The target is a phage gp6-like head-tail connector family protein from Enterobacterales: MSPTVEEVLLHCRIDDDAESTLISDYIEAAVDRAKNYLNRGLYEENIPEGDPDGLVIKGSIKLALLLAVGFWYENREAQQLPEGFFSLLSPYRFIPL

The starting binder is a nanobody: QVQLVESGGGSVQAGGSLRLSCAASGTVSSIHAMGWFRQAPGKEREGVAALRTRLGWLYYADSVKGRFTVSLDNAKNTVYLQMNSLKPEDTALYYCAAAKYVISGLLDPEKLDYWGQGTQVTVSA

A model of the two together, with the target as the first chain:
């Protein structure tokens, strides 16, 4: 399952929901960036027949997304991503032969 | 502020098809999900189908899986519900709704922020 605003608020220890629009945008940006890095589609439950190389968001993939959102939330001028994002995703990369 | 306008409701015989449309206007860039809900006479409003507007992820109630398809035209900010193999139990007032944030439970009516006025679907035996 993709991170939600509630999960990000908990992960980052944010006490109010005043920035939920920004956090929502970060969640979606993190999913897009992870898809680009992995060279694979990401899905919540079922991988569609047309994308057999897709992955379900869980475990290390979900944690990587939370790390990216938390990083951007605290470093709003930064365009980079933390090393942990790439380390968590690297084993799942699709490398065509 | 988002306005949602449904269209495409009507009467059809069992086994027939209908396509509902929901046009979103206003601050549509703030919407992260859109979906379809229905309320049959004497029943509570229930989620039918929804999608994440940017990610394209789809959600269906078990009662409509394989028969209904939700889709989005981003250029028109319009979500569609293609309803095939309609049954009399699909008779209901169908509502379009939208979520402002990335949330869980998109088929839970209490989680949605914006609502249309509804369009009637009637399926005859």
């Amino acid at each position: 399952m993709s991170p939600t605003v509630e999960e990000v608020l908990l992960h980052c220890r944010i006490d109010d929901d005043a920035e939920s629009t920004l956090i929502s945008d970060y969640i979606e940006a993190a999913v897009d960036r992870a898809k680009n890095y992995l060279n694979r589609g990401l899905y919540e439950e079922n991988i569609p027949e047309g994308d057999p190389d897709g992955l379900v968001i869980k475990g290390s993939i979900k944690l990587a997304l939370l790390l990216a959102v938390g990083f951007w939330y605290e470093n709003r001028e930064a365009q980079q991503l933390p090393e942990g994002f790439f380390s968590l995703l690297s084993p799942y990369r699709f490398i065509p032969l | 502020q988002v306005q949602l306008v449904e269209s495409g409701g009507g009467s059809v015989q069992a086994g027939g098809s209908l396509r509902l449309s929901c046009a979103a206007s206003g601050t549509v860039s703030s919407i992260h999900a859109m979906g379809w809900f229905r309320q049959a006479p004497g029943k509570e409003r229930e989620g039918v189908a929804a999608l994440r507007t940017r990610l394209g992820w789809l959600y269906y109630a078990d009662s409509v899986k394989g028969r209904f398809t939700v889709s989005l035209d981003n250029a028109k900010n319009t979500v569609y519900l293609q309803m095939n193999s309609l049954k009399p139990e699909d008779t209901a007032l169908y509502y379009c709704a939208a979520a402002k944030y990335v949330i869980s439970g998109l088929l839970d009516p209490e989680k949605l922020d914006y609502w249309g006025q509804g369009t009637q679907v009637t399926v005859s035996a």

The site combines a helical face of the target, including Ser20, Thr21, Ser24, Asp25, Ile27, Glu28, Val31 and Lys35, with its N-terminal residues Ser2 to Val5, the loop from Leu42 to Glu44, and Ile57. Numbering runs sequentially along each chain, not by an antibody scheme. All structures and binding effects here are computed, and none has been measured. Each variant is compared with the parent sequence, the best design up to that point.

## Variant 1: position 102

What does V102T do in CDR3? Predicted affinity decreases sharply, and no reliable binding arrangement emerges. The binder's Val102 rests against the target's Ser24, Ile27 and Glu28, while its backbone hydrogen-bonds to Ser24 and the Val5 backbone. Threonine has a similar shape but puts a hydroxyl in place of a methyl, probably a poor match beside Ile27.

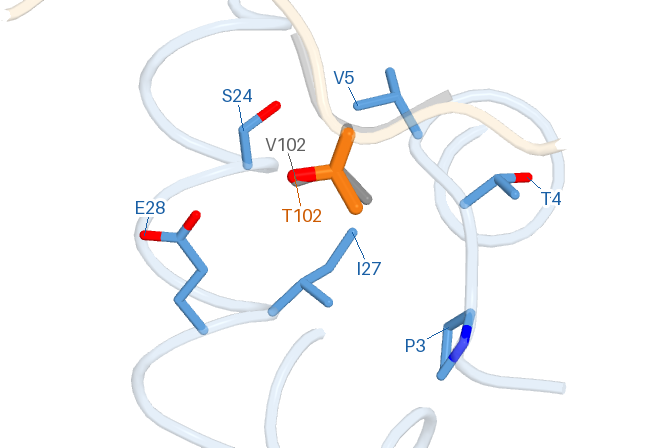
V102T near the target's Val5, Ser24, Ile27 and Glu28, with the old side chain gray, the new one orange and target residues blue. Dashes in these pictures mark polar contacts in a single prediction; the discussion ignores those that don't recur across predictions.

## Variant 2: position 57

How does W57F in CDR2 fare? The modelled interface deteriorates. Tryptophan spans the target's Ser2, Val31, Leu42, Tyr43, Glu44 and Ile57 and hydrogen-bonds to the Leu42 backbone. Phenylalanine, smaller and without a ring NH, keeps only Leu42, Glu44 and Ile57. New links from the binder's Arg52 to Ser2 and Glu44 apparently do not compensate.

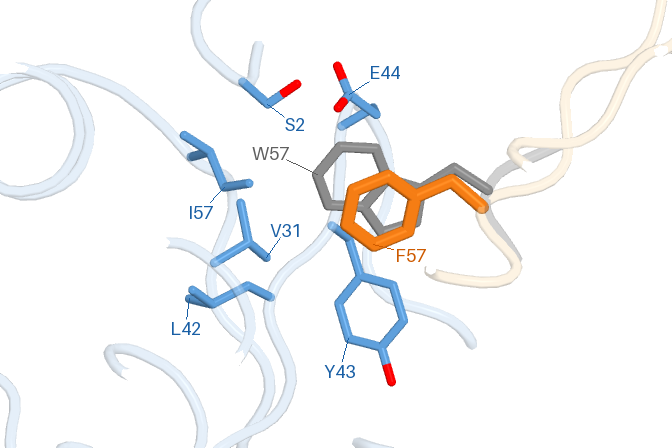
W57F with the target's Ser2, Val31, Leu42, Tyr43, Glu44 and Ile57.

## Variant 3: position 104

What follows from S104D in CDR3? Computed binding is essentially unchanged. Serine only grazes the target's Thr4. Aspartate sits more fully against it but forms no salt bridge, which suggests a peripheral position. The change is not kept.

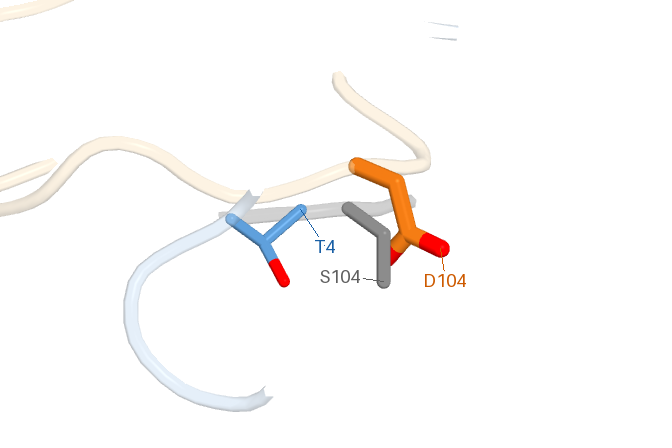
S104D beside the target's Thr4.

## Variant 4: positions 55 and 104

What happens with L55S/S104D? The variant is predicted to bind much worse, with no dependable placement on the target. Leu55 in CDR2 had covered the target's Glu28 and Val31. Since S104D alone is neutral, suspicion falls on serine in this setting, or on the pairing.

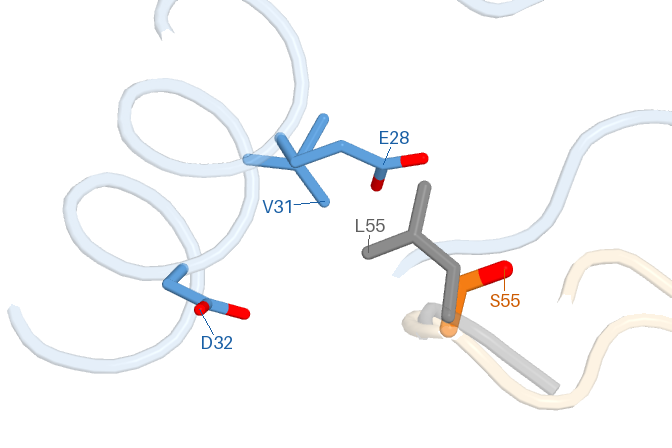
L55S near the target's Glu28, Val31 and Asp32.

## Variant 5: position 102

What is the effect of V102P? Computed binding goes down steeply, and the complex becomes uncertain. Proline is nonpolar, but it lacks a backbone NH and constrains the loop. That probably disrupts valine's hydrogen bonding to the target's Val5 and Ser24, as well as its fit against Ile27.

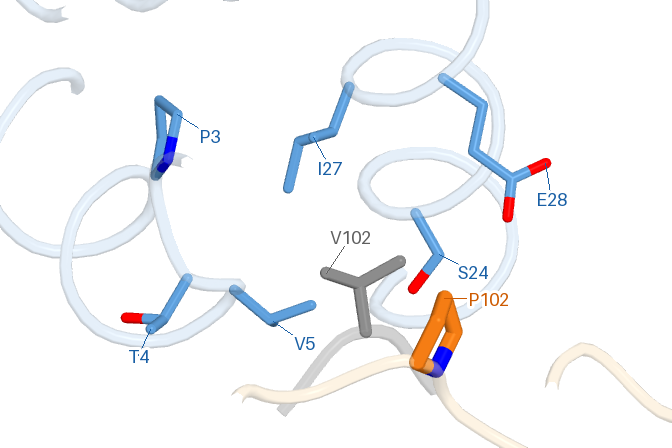
V102P near the target's Val5, Ser24, Ile27 and Glu28.

## Variant 6: positions 32 and 57

How does H32Y/W57F compare? The modelled interface improves, and this becomes the parent sequence. In CDR1, Tyr32 keeps histidine's contacts with the target's Ser24 and Glu28 and its hydrogen bond to Asp25, and now also lies against Asp25. Phe57 touches Leu42, Tyr43, Glu44 and Ile57, but lacks tryptophan's hydrogen bond and its reach to Ser2 and Val31. Because W57F alone is unfavorable, the gain probably comes from tyrosine, alone or through the combination.

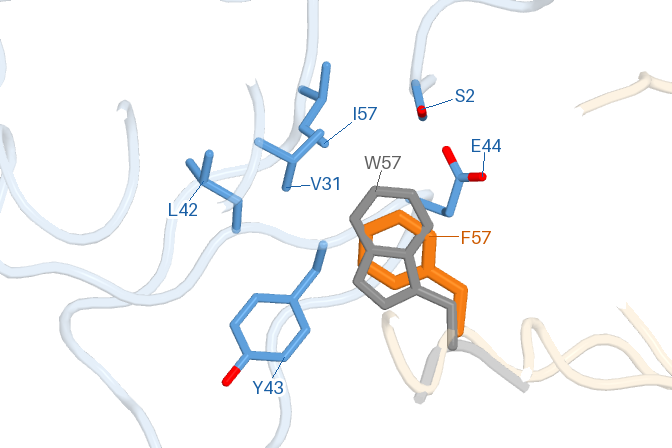
W57F, from the double variant, with the target's Ser2, Val31, Leu42, Tyr43, Glu44 and Ile57.

## Variant 7: position 57

What does F57I do? Predicted affinity decreases greatly, leaving no well-defined complex. Phenylalanine had lain across the target's Leu42, Tyr43, Glu44 and Ile57. Isoleucine is also hydrophobic, so this patch seems to need the breadth of a flat ring.

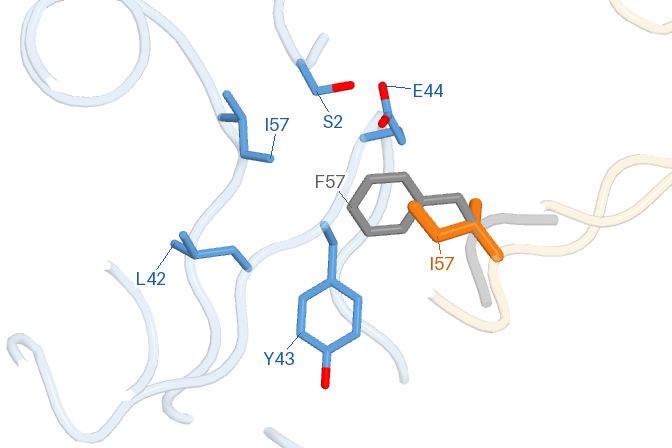
F57I near the target's Leu42, Tyr43, Glu44 and Ile57.

## Variant 8: position 32

How does Y32R fare? The design is predicted to bind far worse. Arginine forms salt bridges with the target's Asp25 and Glu28, but gives up the ring's packing along the helix. The binder's Arg54 also pairs with Asp25, while Arg52 loses its bridge to Glu28. Neighboring arginines may be competing for the same acids, so matching charges is not enough.

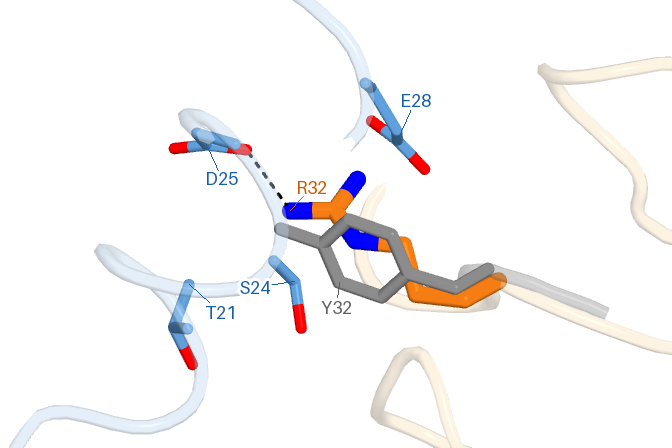
Y32R with the target's Thr21, Ser24, Asp25 and Glu28.

## Variant 9: position 101

What follows from Y101V in CDR3? Computed binding goes down. Tyrosine covers the target's Ser20 and Thr21, whereas the shorter valine reaches only Ser20. The binder's Tyr32 picks up Thr21, apparently without making good the lost coverage.

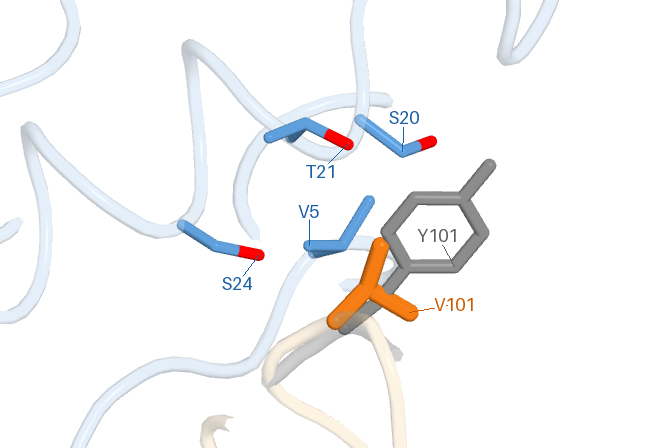
Y101V near the target's Ser20 and Thr21.

## Variant 10: position 101

And what of Y101F? Predicted affinity holds about level, and the parent sequence stays. Phenylalanine preserves the contacts with the target's Ser20 and Thr21. Together with the valine result, this suggests that the ring matters and the hydroxyl is dispensable.

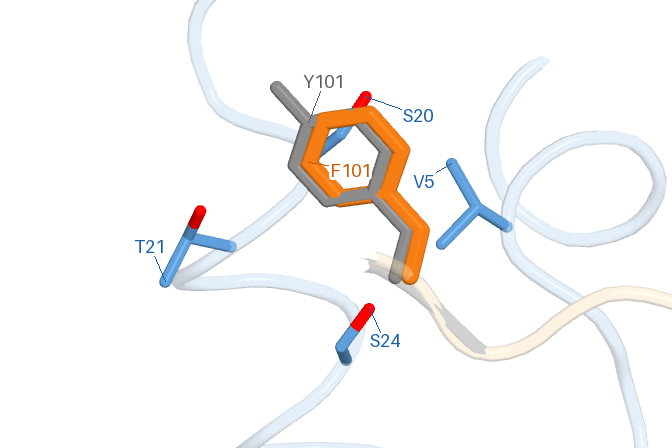
Y101F near the target's Ser20 and Thr21.

## Variant 11: position 54

What is the effect of R54L in CDR2? The modelled interface deteriorates. Leucine still touches the target's Glu28 but cannot form arginine's salt bridge with it, and the binder's Phe57 loses contact with Tyr43. Either loss could contribute.

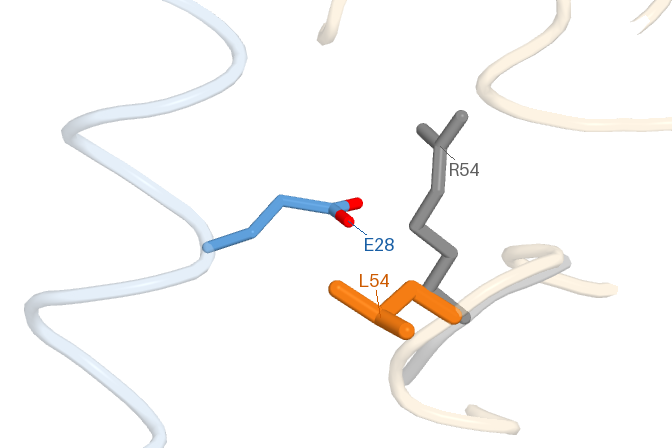
R54L beside the target's Glu28.

## Variant 12: positions 32 and 55

What happens with Y32M/L55Y? Computed binding goes down heavily, with no trustworthy arrangement of the pair. Methionine removes the ring and hydroxyl that engage the target's Ser24, Asp25 and Glu28, while tyrosine adds bulk where leucine meets Glu28 and Val31. The two effects cannot be separated.

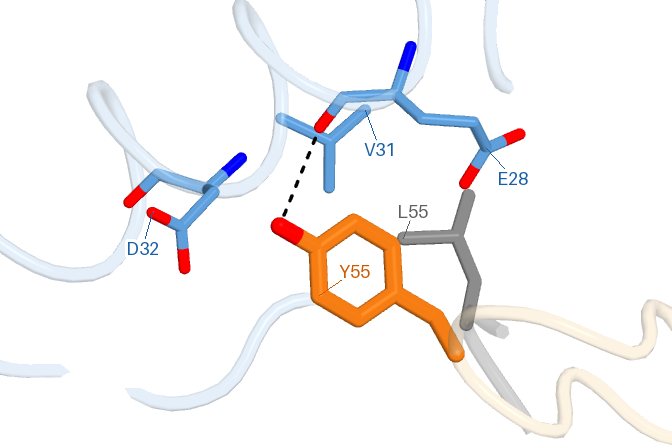
L55Y, from the double variant, near the target's Glu28, Val31 and Asp32.

## Variant 13: positions 32 and 101

How does Y32I/Y101R compare? It is predicted to bind much worse, and its placement is unresolved. The binder loses both the ring that hydrogen-bonds to the target's Asp25 and the ring over Ser20 and Thr21. Neither replacement is tested alone, so either or both may be responsible.

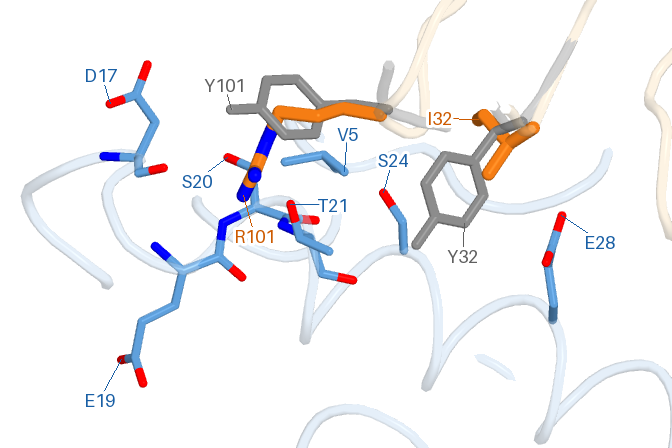
Y32I/Y101R laid onto the parent's pose, near the target's Ser20, Thr21, Ser24 and Glu28.

## Variant 14: position 32

What does Y32T do? Predicted affinity decreases markedly. Threonine only brushes the target's Ser24 and Glu28, and its hydroxyl seems too close to the backbone to reach Asp25. As with Y32R, the binder's Arg54 pairs with Asp25 and Arg52 loses its bridge to Glu28. Tyrosine may therefore help organize those arginines.

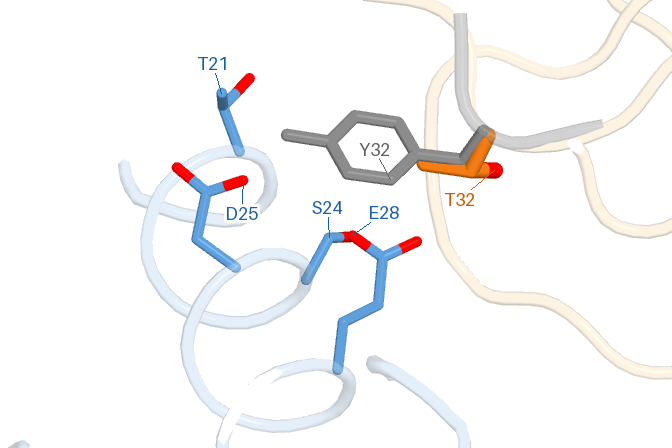
Y32T with the target's Thr21, Ser24, Asp25 and Glu28.

## Variant 15: position 55

How does L55S fare on its own? Computed binding goes up, and the change joins the parent sequence. Leucine's packing against the target's Glu28 and Val31 gives way to hydrogen bonds from the Ser55 backbone to Glu28 and Lys35. The binder's Phe57 extends to Ser2 and Val31, although Tyr32 leaves Glu28 and Arg54 loses its salt bridge there.

A smaller side chain may let CDR2 settle closer. Yet the same change accompanies a large predicted loss in variant 4, alongside His32, Trp57 and Asp104, so its benefit appears to depend on the surrounding residues.

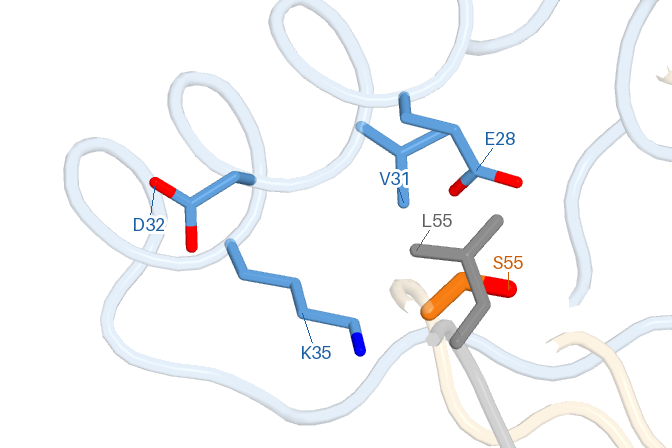
L55S with the target's Glu28, Val31, Asp32 and Lys35.

## Variant 16: position 59

What follows from Y59S in CDR2? The modelled interface deteriorates severely. Tyrosine lies against the target's Glu44 and hydrogen-bonds to it, whereas serine makes no lasting contact, presumably for lack of reach. The binder's Arg52 gains a salt bridge to Glu44, which does not make up the difference.

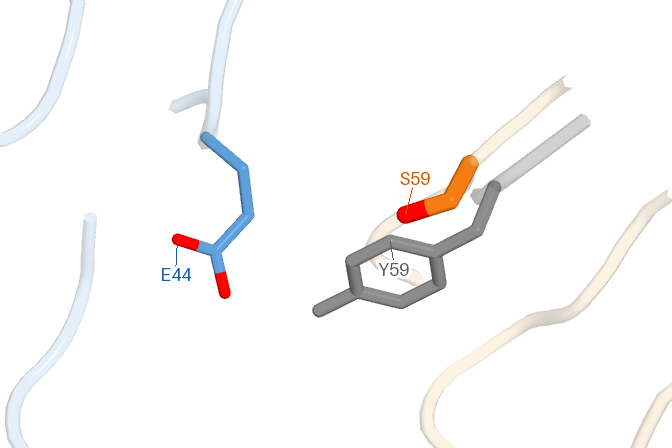
Y59S near the target's Glu44.

## Variant 17: position 32

What is the effect of Y32L? The variant is predicted to bind far worse. In this parent, tyrosine lies along the target's Thr21, Ser24 and Asp25, hydrogen-bonding to Asp25 and the Thr21 backbone. Leucine merely skims Ser24, Asp25 and Glu28, and the binder's Phe57 loses Tyr43. Hydrophobic bulk appears to be no substitute for a ring with a polar tip.

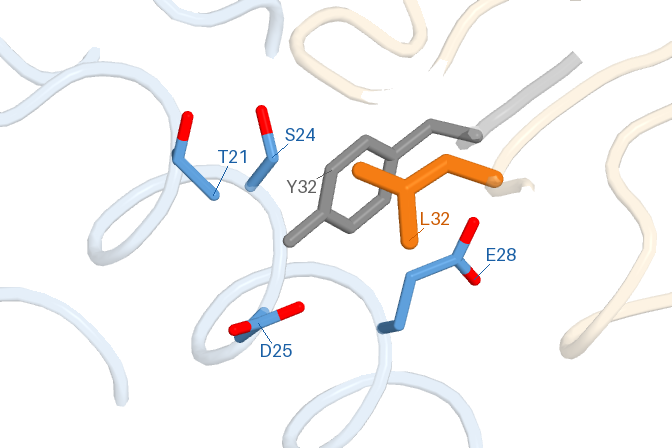
Y32L with the target's Thr21, Ser24, Asp25 and Glu28.

## Variant 18: position 52

What happens with R52S in CDR2? Predicted affinity decreases sharply, and no convincing complex forms. Arginine links the target's Ser2, by a hydrogen bond, with Glu28, by a salt bridge. Serine is uncharged and probably too short to span them.

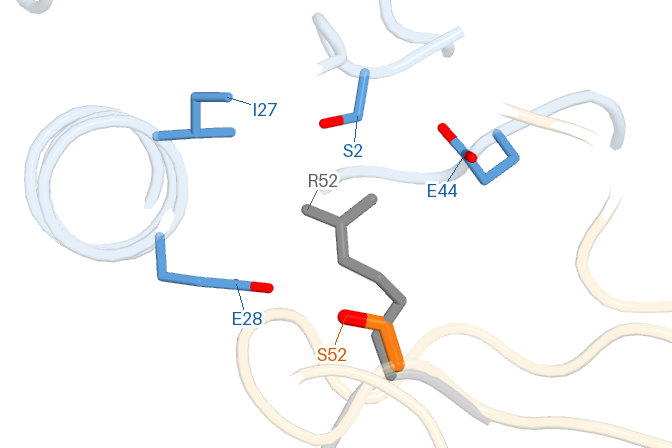
R52S laid onto the parent's pose, near the target's Ser2, Ile27, Glu28 and Glu44.

## Variant 19: positions 57 and 102

How does F57D/V102I compare? Computed binding goes far down, with the binder's position left uncertain. Aspartate brings negative charge to a largely hydrophobic patch beside the target's Glu44, while isoleucine may crowd the space valine fills by Ile27. Both are plausible causes, and neither is isolated.

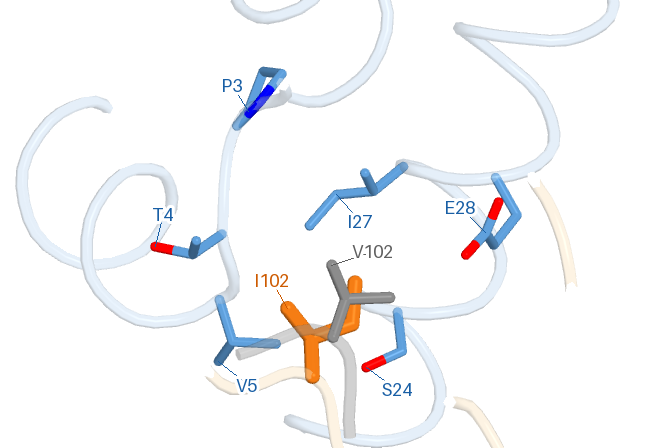
V102I, from the double variant, laid onto the parent's pose near the target's Val5, Ser24, Ile27 and Glu28.

## The resulting design

The best design is variant 15, carrying H32Y/L55S/W57F. It is predicted to bind far better than the start, and its interface is modelled with confidence.

Its sequence is: QVQLVESGGGSVQAGGSLRLSCAASGTVSSIYAMGWFRQAPGKEREGVAALRTRSGFLYYADSVKGRFTVSLDNAKNTVYLQMNSLKPEDTALYYCAAAKYVISGLLDPEKLDYWGQGTQVTVSA

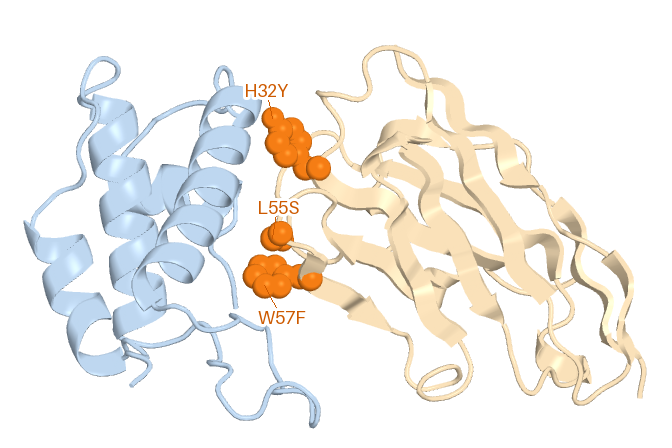
The whole final complex, with the target pale blue, the binder pale orange and the side chains that differ from the start as orange spheres.

## What this target wants

The predictions favor aromatic rings at binder positions 32, 57, 59 and 101. Tyr32 combines packing along the target helix with hydrogen bonds to Asp25 and Thr21, and Tyr59 does likewise at Glu44. Position 101 accepts tyrosine or phenylalanine over Ser20 and Thr21. Position 57 needs a ring against Leu42 and its neighbors: tryptophan is preferred in the starting sequence, while phenylalanine serves alongside Tyr32 and Ser55.

They also favor Arg52 between the target's Ser2 and Glu28, arginine over leucine at 54, and Val102 beside Ile27 with its backbone free to hydrogen-bond. Serine at 55 helps in the Tyr32/Phe57 background, and position 104 appears indifferent between serine and aspartate.

The changes to avoid, on these predictions, are replacing the rings with short or aliphatic side chains, adding an arginine at 32, shortening Arg52, and putting threonine or proline at 102.